# Antibody Fv variants against SUMO

## The starting design

The starting design is an antibody Fv modelled against the strands and adjoining loops of small ubiquitin-related modifier (SUMO). Every structure and binding effect described here, however plausible, is computed rather than measured.

Target sequence: MAEEKPKEGVKTENDHINLKVAGQDGSVVQFKINRHTPLSKLMKAYCERQGLSMRQIRFRFDGQPINETDTPAQLATEDDDTIVVFQQQT

Starting Fv: VH: QVQLVQSGAEVKKPGASVKVSCKGSGYTFTYYYMHWVRQAPGQRLEWIGEILALVADPKYNQKFKGRVTLTVDISASTAYMELSSLRSEDTAVYYCARNNSPYNKISGLGIWGQGTLVTVSS VL: DVVMTQSPLSLPVTPGEPASISCRSSQSLLDRFGRQSLNWYLQKPGQSPQLLIYGVSNRASGVPDRFSGSGSGTDFTLKISRVEAEDVGVYYCMQHIRSSATFGQGTKVEIK

Folding the sequences together gives this model.
């Protein structure tokens, strides 16, 4: 069995995950993100795409606020899991 | 005031499909998961799956692989469970149940529908 | 799948006396936030299930304080301090981690 192996060095072949970010209006934006990248990167990208500021909205997974330093790996997210966005109401 | 009202009893032949509806009222439908649970006569409760109404993205008990479909109609505040390729073993009362806390599917099933008897007989 | 095992499966009780139901899970129910998704339900004869306890020890709205839950890890207990006639029915424990939920076999509580 002398077949060419895929590159498997440092990280696993499944270092990326697909996540959905859903707004209260039912809109969905999909992201592909490295499982070890802070979710703040996803949050910032979402806000930029939607024309929102981070102060206007909150992000939750399984009903829990997401910390900016949390990673998909730390939250044990599965592929195609959904993060829900709320308007920050005063 | 919060309530789940399910569609009426169904009698089906083996191989057919059934679609059970569950209309929620008294709460914001998109804030919650709808779960489906069944109970065959004299048997324990069995979880079928869940769907977050906001995204309409279901998750299923592996046992029902390929036979169950969960959907929602947000404008009607109604969830649906469709079970295909029915067998006599699928005879059961089917319940919808809503989780207790917004967006928190592991918060317990605080509100239950009245149940829908599905009878599968030749 | 996480297997939930209840004991006893049948529990005849005398009104006014305490009752205790055990539930064991095949793996720890502790989540990444320090919570344990262990819930208890009562299904009275001819009725839909009703939530009694969620998150191990929190009583649901309207549930009498004679019901209490405790436990940690894989071993959990529901206690009824003084059984009343209205408490008859089948009690189920349930776990829900991530995208999976399973119920125990049920414990039938009846007046002897």
């Amino acid at each position: 069995m002398a077949e060419e192996k895929p590159k498997e060095g440092v990280k696993t072949e499944n270092d990326h995950i697909n996540l959905k970010v859903a707004g209260q209006d039912g809109s969905v934006v999909q992201f592909k993100i490295n499982r070890h990248t802070p979710l703040s990167k996803l949050m910032k990208a979402y806000c930029e795409r939607q024309g929102l500021s981070m102060r206007q909205i909150r992000f939750r997974f399984d009903g829990q606020p997401i910390n900016e330093t949390d990673t998909p790996a730390q939250l044990a997210t599965e592929d195609d899991d959904t993060i829900v966005v709320f308007q920050q109401q005063t | 005031q919060v309530q789940l009202v399910q569609s009426g009893a169904e009698v089906k032949k083996p191989g057919a499909s059934v679609k059970v509806s569950c209309k929620g009222s008294g709460y914001t439908f998109t804030y919650y998961y709808m779960h489906w649970v069944r109970q065959a006569p004299g048997q324990r409760l069995e979880w079928i799956g869940e769907i977050l109404a906001l995204v309409a993205d279901p998750k299923y008990n592996q046992k029902f692989k390929g036979r169950v479909t969960l959907t929602v109609d947000i404008s009607a505040s109604t969830a649906y469970m469709e079970l295909s390729s029915l067998r006599s073993e699928d005879t059961a009362v089917y319940y919808c149940a809503r989780n207790n806390s917004p967006y928190n599917k592991i918060s317990g099933l605080g509100i239950w529908g009245q149940g829908t008897l599905v009878t599968v007989s030749s | 799948d996480v297997v939930m095992t209840q004991s006893p499966l049948s529990l005849p009780v005398t009104p006014g006396e305490p009752a205790s139901i055990s539930c064991r899970s095949s793996q720890s129910l502790l989540d990444r936030f320090g919570r344990q998704s262990l819930n208890w339900y009562l299904q009275k004869p001819g009725q839909s299930p009703q939530l009694l306890i969620y998150g191990v020890s929190n009583r649901a709205s309207g549930v009498p304080d004679r019901f209490s839950g405790s436990g940690s890890g894989t071993d959990f207990t529901l206690k009824i301090s003084r059984v009343e006639a209205e408490d008859v029915g089948v009690y189920y424990c349930m776990q829900h981690i991530r995208s999976s939920a399973t119920f125990g076999q049920g414990t039938k509580v009846e007046i002897k």

The prefixes H: and L: mark the binder's heavy and light chains, and residues without a prefix belong to the target. Numbering runs sequentially along each chain and follows no antibody scheme.

In CDR-H2, H:L54 rests against Q24 and H:V55 against T82, while H:D57 and H:K59 form salt bridges with K20 and D81, respectively. In CDR-H3, H:Y103 hydrogen-bonds to Q24 and lies on V84 and F86. In CDR-L1, L:F33 meets Q64. Each mutant is built on and compared with the template, meaning the best design so far.

## Binder residues near the acidic loops

The first mutant combines H:K59->T, at the lysine paired with D81, and L:R35->Y, at an arginine that grazes D62 and Q64. This mutant is predicted to bind less avidly than the template. It has no reliable modelled pose. Removing two positive charges near acidic residues may be the cost, but the two effects cannot be separated.

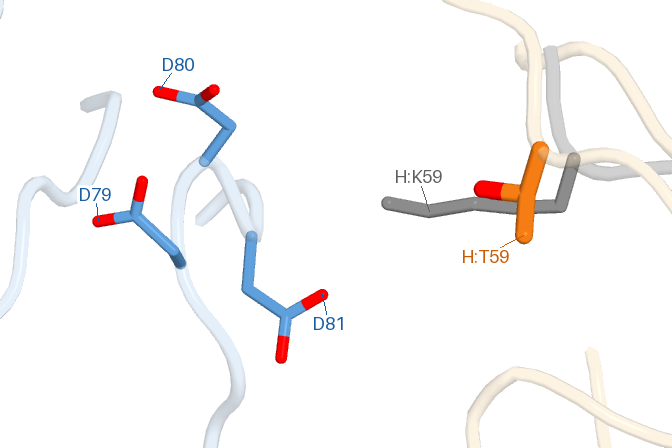
H:K59->T beside D79, D80 and D81, with the old side chain in gray, the new one in orange and target residues in blue. Only one of the repeated predictions is pictured each time, with dashes for its possible hydrogen bonds; only those that persist from model to model count as bonds in the text.

L:R98->Y replaces a CDR-L3 arginine in faint contact with A76 and E78. After this change, the Fv is expected to bind more loosely. The tyrosine cannot be placed with confidence, so a preference for positive charge near E78 is only an inference.

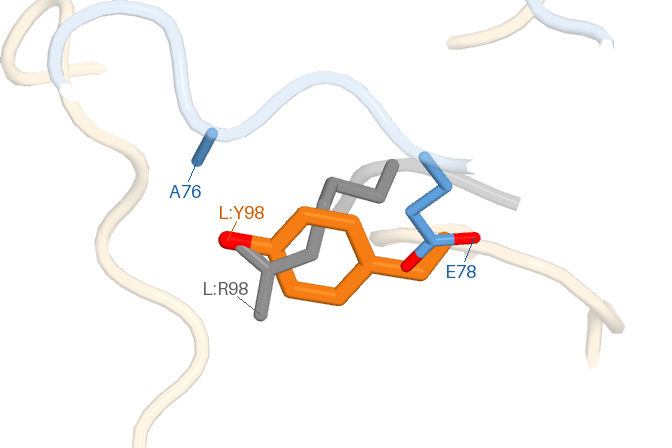
L:R98->Y with target residues A76 and E78.

## CDR-H2 and CDR-H3

H:L54->F puts an aromatic ring in place of the leucine lying against Q24. Think of it as a predicted downgrade to binding. No dependable pose emerges, though a larger, more rigid side chain may fit poorly in the space leucine occupies.

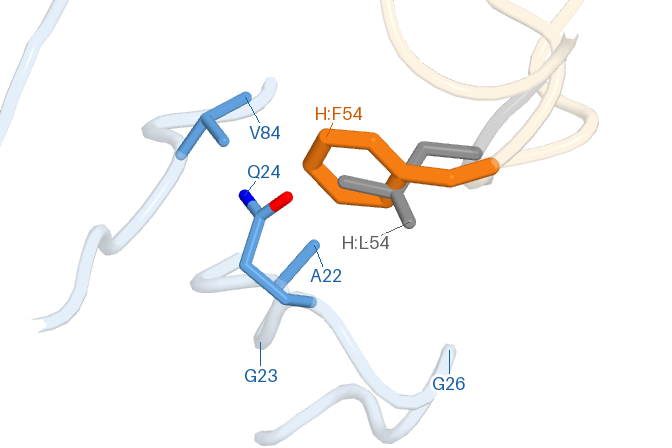
H:L54->F near A22, G23, Q24, G26 and V84, with the mutant laid onto the template's pose.

H:K105->Y changes a lysine that only brushes D62. When it is introduced into the template, predicted binding declines. The bound arrangement is again uncertain. A flexible cation plausibly suits this acidic neighbor better than a neutral ring does.

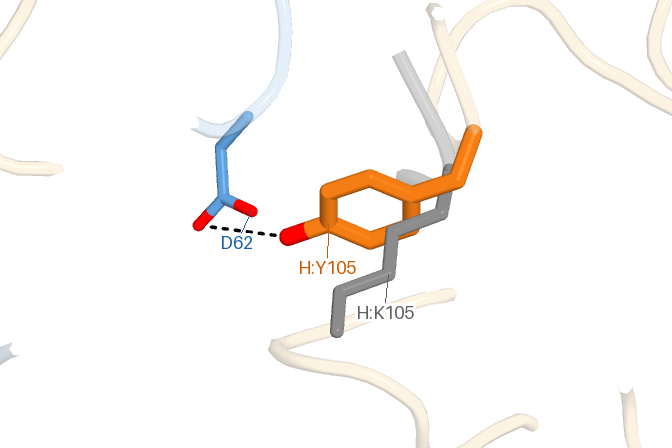
H:K105->Y beside target residue D62.

H:V55->I adds one carbon to the valine that sits on T82. From what the model says, this change likely enhances binding by a large margin, and the mutant becomes the template. Isoleucine keeps T82 and also reaches A22, G26 and V28, which suggests that it covers a largely nonpolar patch that valine is too short to fill. The gain comes even though H:K59 loses its salt bridge with D81 and lies near the like charge of K20.

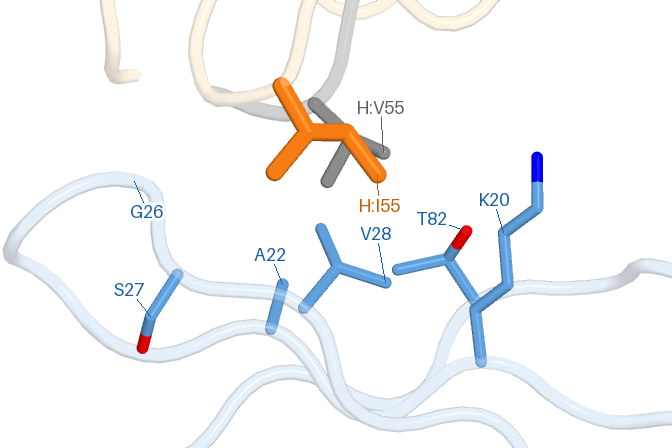
H:V55->I among K20, A22, G26, S27, V28 and T82.

H:Y103->H alters the tyrosine that hydrogen-bonds to Q24 and covers V84 and F86. Set against the template, the mutant's computed binding is far inferior. Histidine retains only F86, and H:I55 comes away from T82, while L:R32 gains a salt bridge with D70. The smaller, more polar ring probably cannot span both the hydrophobic surface and Q24.

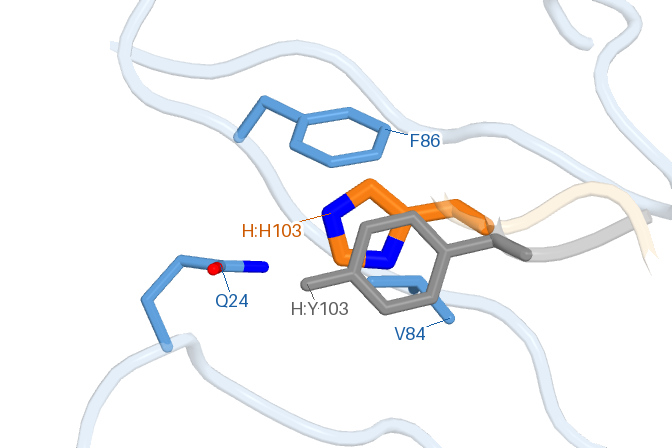
H:Y103->H with target residues Q24, V84 and F86.

## CDR-L3 and the loops around it

L:R98->T and L:S99->L come together. In this template, L:R98 hydrogen-bonds to the A76 backbone and lies along E78, which L:S99 just reaches. The mutant is predicted to bind less avidly than the template. Threonine makes no lasting target contact, leucine only skims E78, and H:D57 loses a hydrogen bond to T82. Losing the arginine's reach and charge would fit the L:R98->Y result, although the leucine may also contribute.

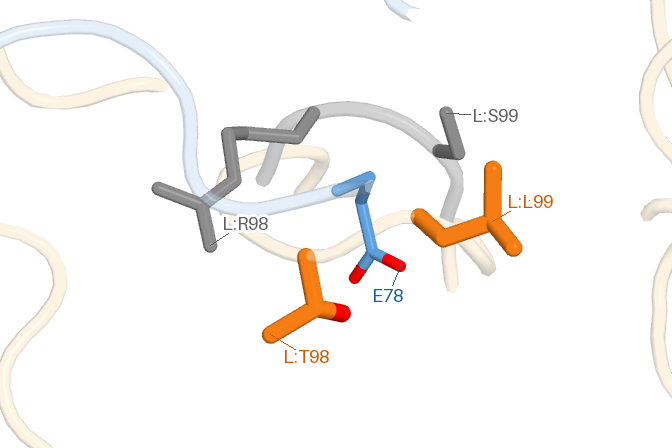
L:R98->T and L:S99->L near E78, with the template laid onto the mutant's pose.

Another pair joins H:Y103->D, at the tyrosine contacting Q24, V84 and F86, with L:F33->Y, at a phenylalanine now resting on L75. After these changes, the Fv is expected to bind much more loosely. There is no trustworthy pose to inspect. A short, charged aspartate seems a poor match for V84 and F86, but its effect is not isolated from the light-chain change.

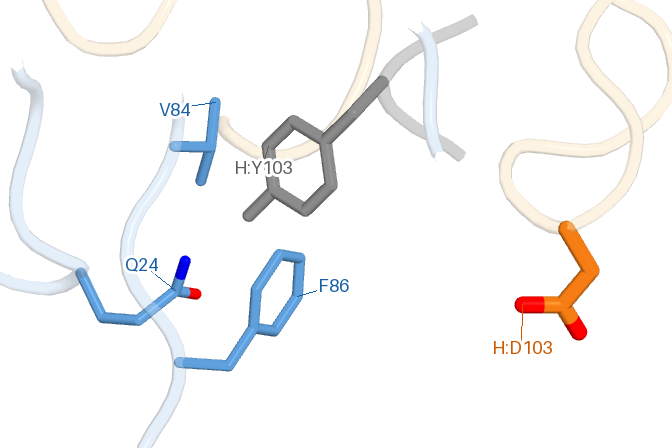
H:Y103->D near Q24, V84 and F86, with the mutant laid onto the template's pose.

H:A53->T is paired with H:N104->D. The alanine has no stable target contact, while the asparagine sits against D62 and hydrogen-bonds to its backbone. Think of the pair as a predicted upgrade to binding; both changes enter the template. H:T53 stays off the target, and H:D104 remains against D62 without the hydrogen bond. H:Y103 gains a backbone-to-backbone hydrogen bond with G63, while H:D57 loses its packing against K20. The loops may settle more favorably, but the contacts do not readily explain a gain with two aspartates side by side, and neither change can be credited alone.

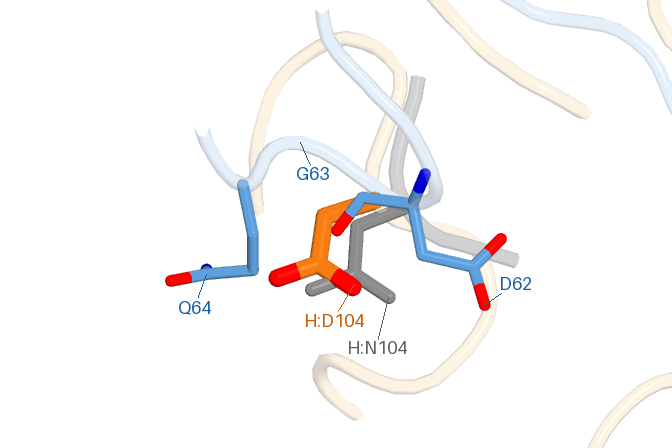
H:N104->D with target residues D62, G63 and Q64.

## CDR-L1 and the heavy-chain periphery

H:K105->R keeps the charge of a lysine that now lightly touches both D62 and D81. When it is introduced into the template, predicted binding holds steady, and the lysine is kept. Arginine lies against D62 and forms a salt bridge with it. The cost of ordering and desolvating the side chain may cancel the benefit of that pairing.

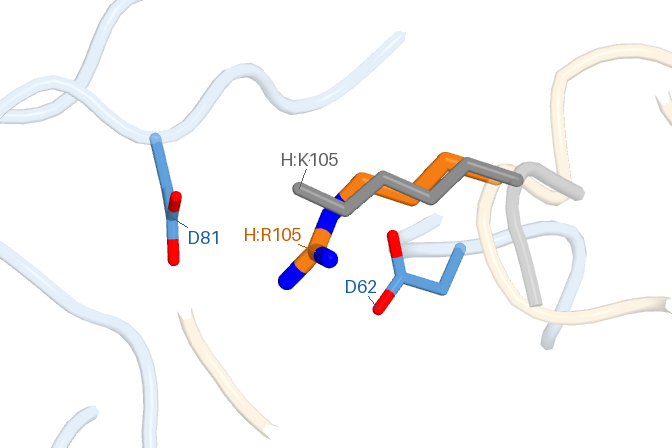
H:K105->R with target residues D62 and D81.

L:R32->Q replaces an arginine that hydrogen-bonds to the A73 backbone and leans on Q74. From what the model says, this likely has no appreciable effect on binding, so the template stands. Glutamine instead contacts L75 and hydrogen-bonds to its backbone, apparently an even trade along the target's short helix.

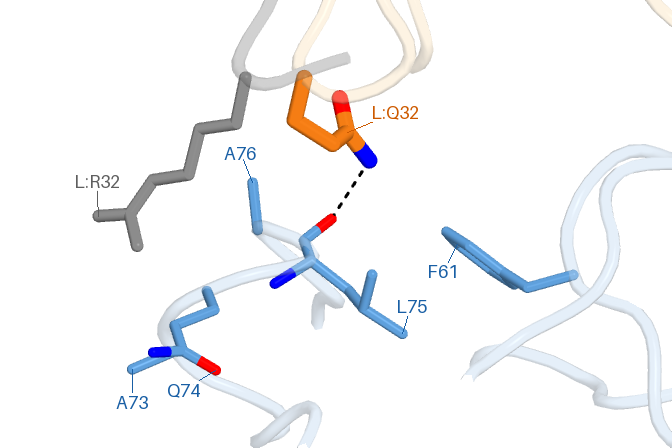
L:R32->Q near F61, A73, Q74, L75 and A76.

L:R32->A trims the same arginine, with its A73 and Q74 contacts, to a methyl group. Set against the template, the mutant's computed binding is superior, and the change is carried forward. Alanine sits on L75, L:F33 gains contact with Q64, and L:R35 hydrogen-bonds to the D62 backbone. Since glutamine also reaches L75, the advantage may come from a small side chain letting the rest of CDR-L1 settle against the target.

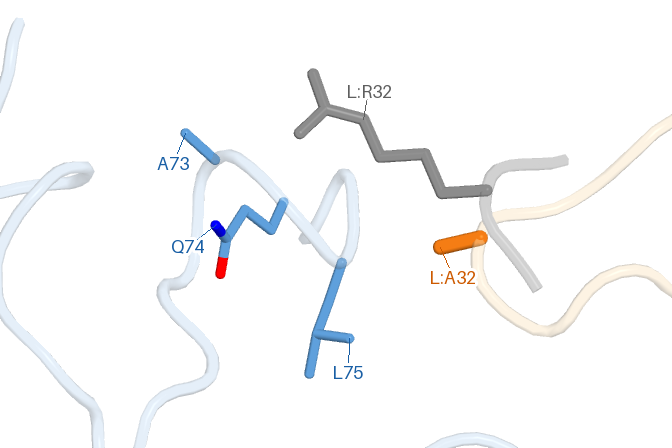
L:R32->A beside A73, Q74 and L75.

H:G110->A adds a methyl group at a CDR-H3 position with no persistent target contact. The mutant is predicted to bind about as well as the template and is not retained. Alanine also stays clear of the target, and the loop seems to accommodate it.

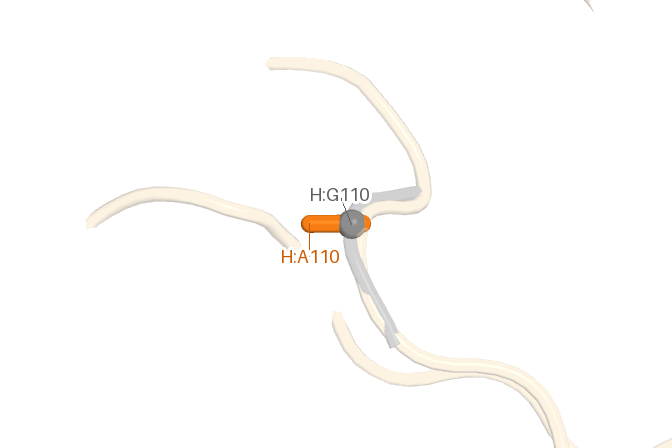
H:G110->A, with no target residue close enough to be drawn.

H:K59->R changes a lysine that now hydrogen-bonds to the D80 backbone. After this change, the Fv is expected to bind as before, and the template keeps lysine. Arginine preserves that bond but lies near the positive K20, and L:S99 loses a hydrogen bond to E78. Either long, basic side chain appears able to serve here.

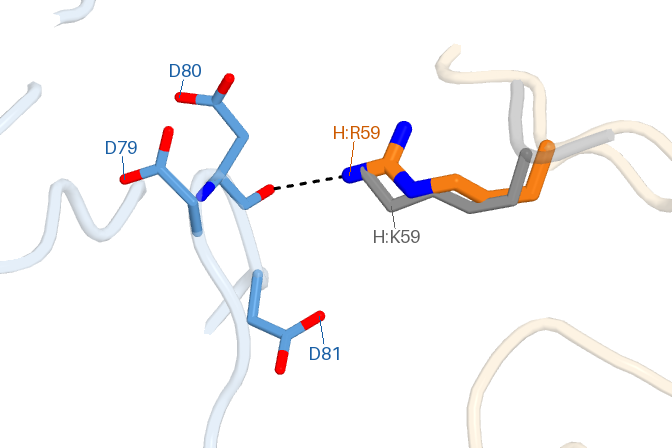
H:K59->R beside D79, D80 and D81.

L:F33->T removes a ring that now contacts F61, Q64 and L75. Think of it as neutral for predicted binding; phenylalanine stays in the template. Threonine keeps only L75, and the contacts of H:L54 with G26 and L:A32 with L75 disappear, along with the H:Y103 bond to G63. Meanwhile H:K59 meets D80 and H:K105 forms a salt bridge with D81, although H:D104 comes close to the like charge of D62. The new contacts may offset the losses.

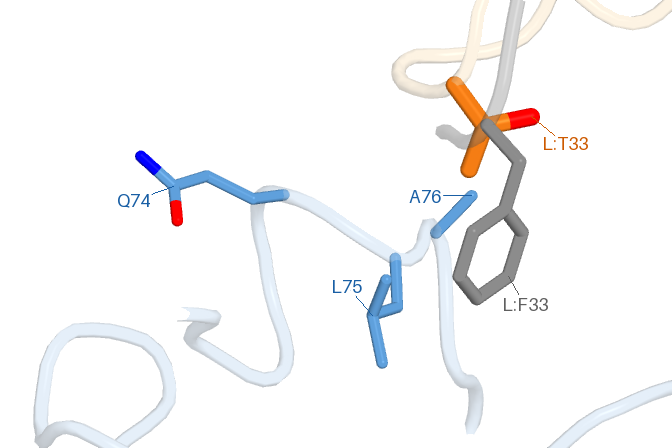
L:F33->T near Q74, L75 and A76, with the template laid onto the mutant's pose.

## Binder residues around Q24

H:L54->S puts a small polar residue in place of the leucine lying on Q24 and G26. When it is introduced into the template, predicted binding declines sharply. Serine merely grazes G23 and G26, H:D104 shifts from D62 to G63, and L:S99 loses its bond to E78. Taken with H:L54->F, this suggests a site that needs nonpolar bulk of about leucine's size and shape.

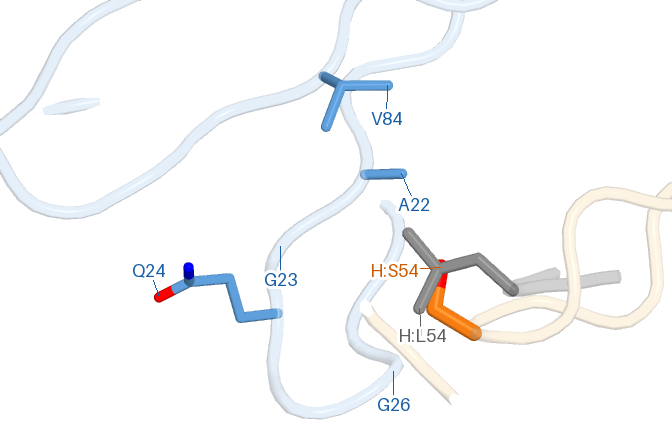
H:L54->S among A22, G23, Q24, G26 and V84.

H:Y31->N and H:Y103->S replace two tyrosines. H:Y31, in CDR-H1, hardly reaches Q24, whereas H:Y103 bonds to Q24 and G63 and covers V84 and F86. From what the model says, the pair likely diminishes binding. Asparagine remains at the edge of Q24, and serine keeps the G63 backbone bond and F86 but gives up Q24 and V84. Salt bridges form from H:K59 to D81 and from H:K105 to D62, while H:D104 loses its packing on D62 and L:S99 its bond to E78. The missing H:Y103 ring is the likelier cause, given the histidine result, though this mutant does not isolate it.

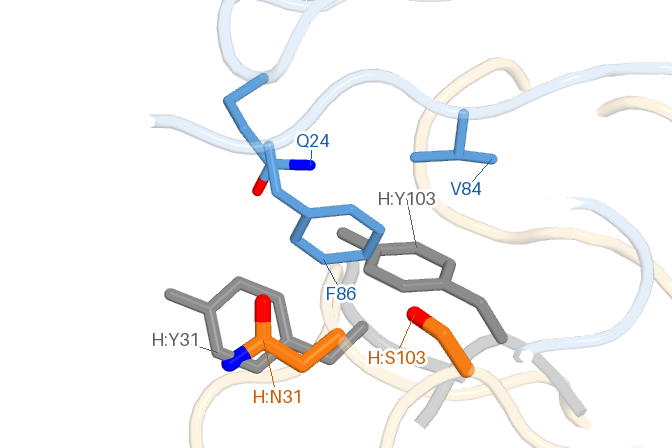
H:Y103->S and H:Y31->N with Q24, V84 and F86.

## The whole interface

The best design of the series carries H:A53->T, H:V55->I, H:N104->D and L:R32->A. It is predicted to bind far better than the starting design, and its interface is modelled with confidence.

Final Fv: VH: QVQLVQSGAEVKKPGASVKVSCKGSGYTFTYYYMHWVRQAPGQRLEWIGEILTLIADPKYNQKFKGRVTLTVDISASTAYMELSSLRSEDTAVYYCARNNSPYDKISGLGIWGQGTLVTVSS VL: DVVMTQSPLSLPVTPGEPASISCRSSQSLLDAFGRQSLNWYLQKPGQSPQLLIYGVSNRASGVPDRFSGSGSGTDFTLKISRVEAEDVGVYYCMQHIRSSATFGQGTKVEIK

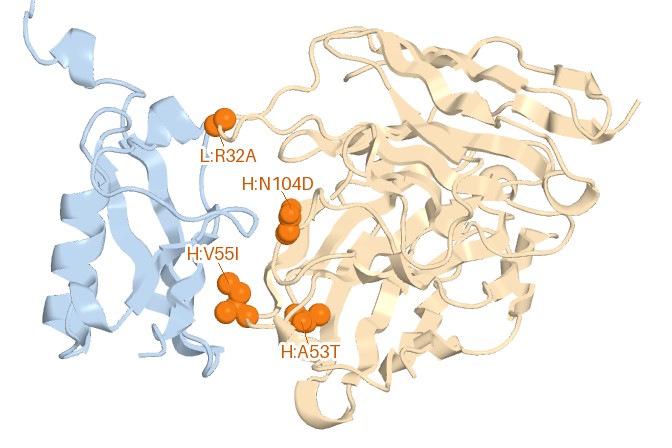
The whole final complex, with the target in pale blue, the binder in pale orange and side chains that differ from the start as orange spheres.

The predictions favor closely fitted hydrophobic and aromatic side chains over the target's strands and the Q24 loop. That means isoleucine at H:55 to span A22, G26, V28 and T82, leucine at H:54 against Q24 and G26, and tyrosine at H:103 to cover V84 and F86 while bonding to Q24. Near L75, they favor a small alanine at L:32. Threonine at H:53 and aspartate at H:104 are supported only as a pair.

Facing the acidic loops, the predictions favor keeping basic residues: arginine at L:98, which finally contacts D62, A76 and E78, and either lysine or arginine at H:59 and H:105. H:D57 and L:R35 also make polar contacts, but neither is varied alone. An extra salt bridge does not guarantee a predicted gain, and the ring at L:33 appears replaceable by threonine. The changes to avoid, by these predictions, are a much smaller or bulkier residue at H:54, a shorter polar one at H:103, and tyrosine in place of the positive charge at L:98 or H:105.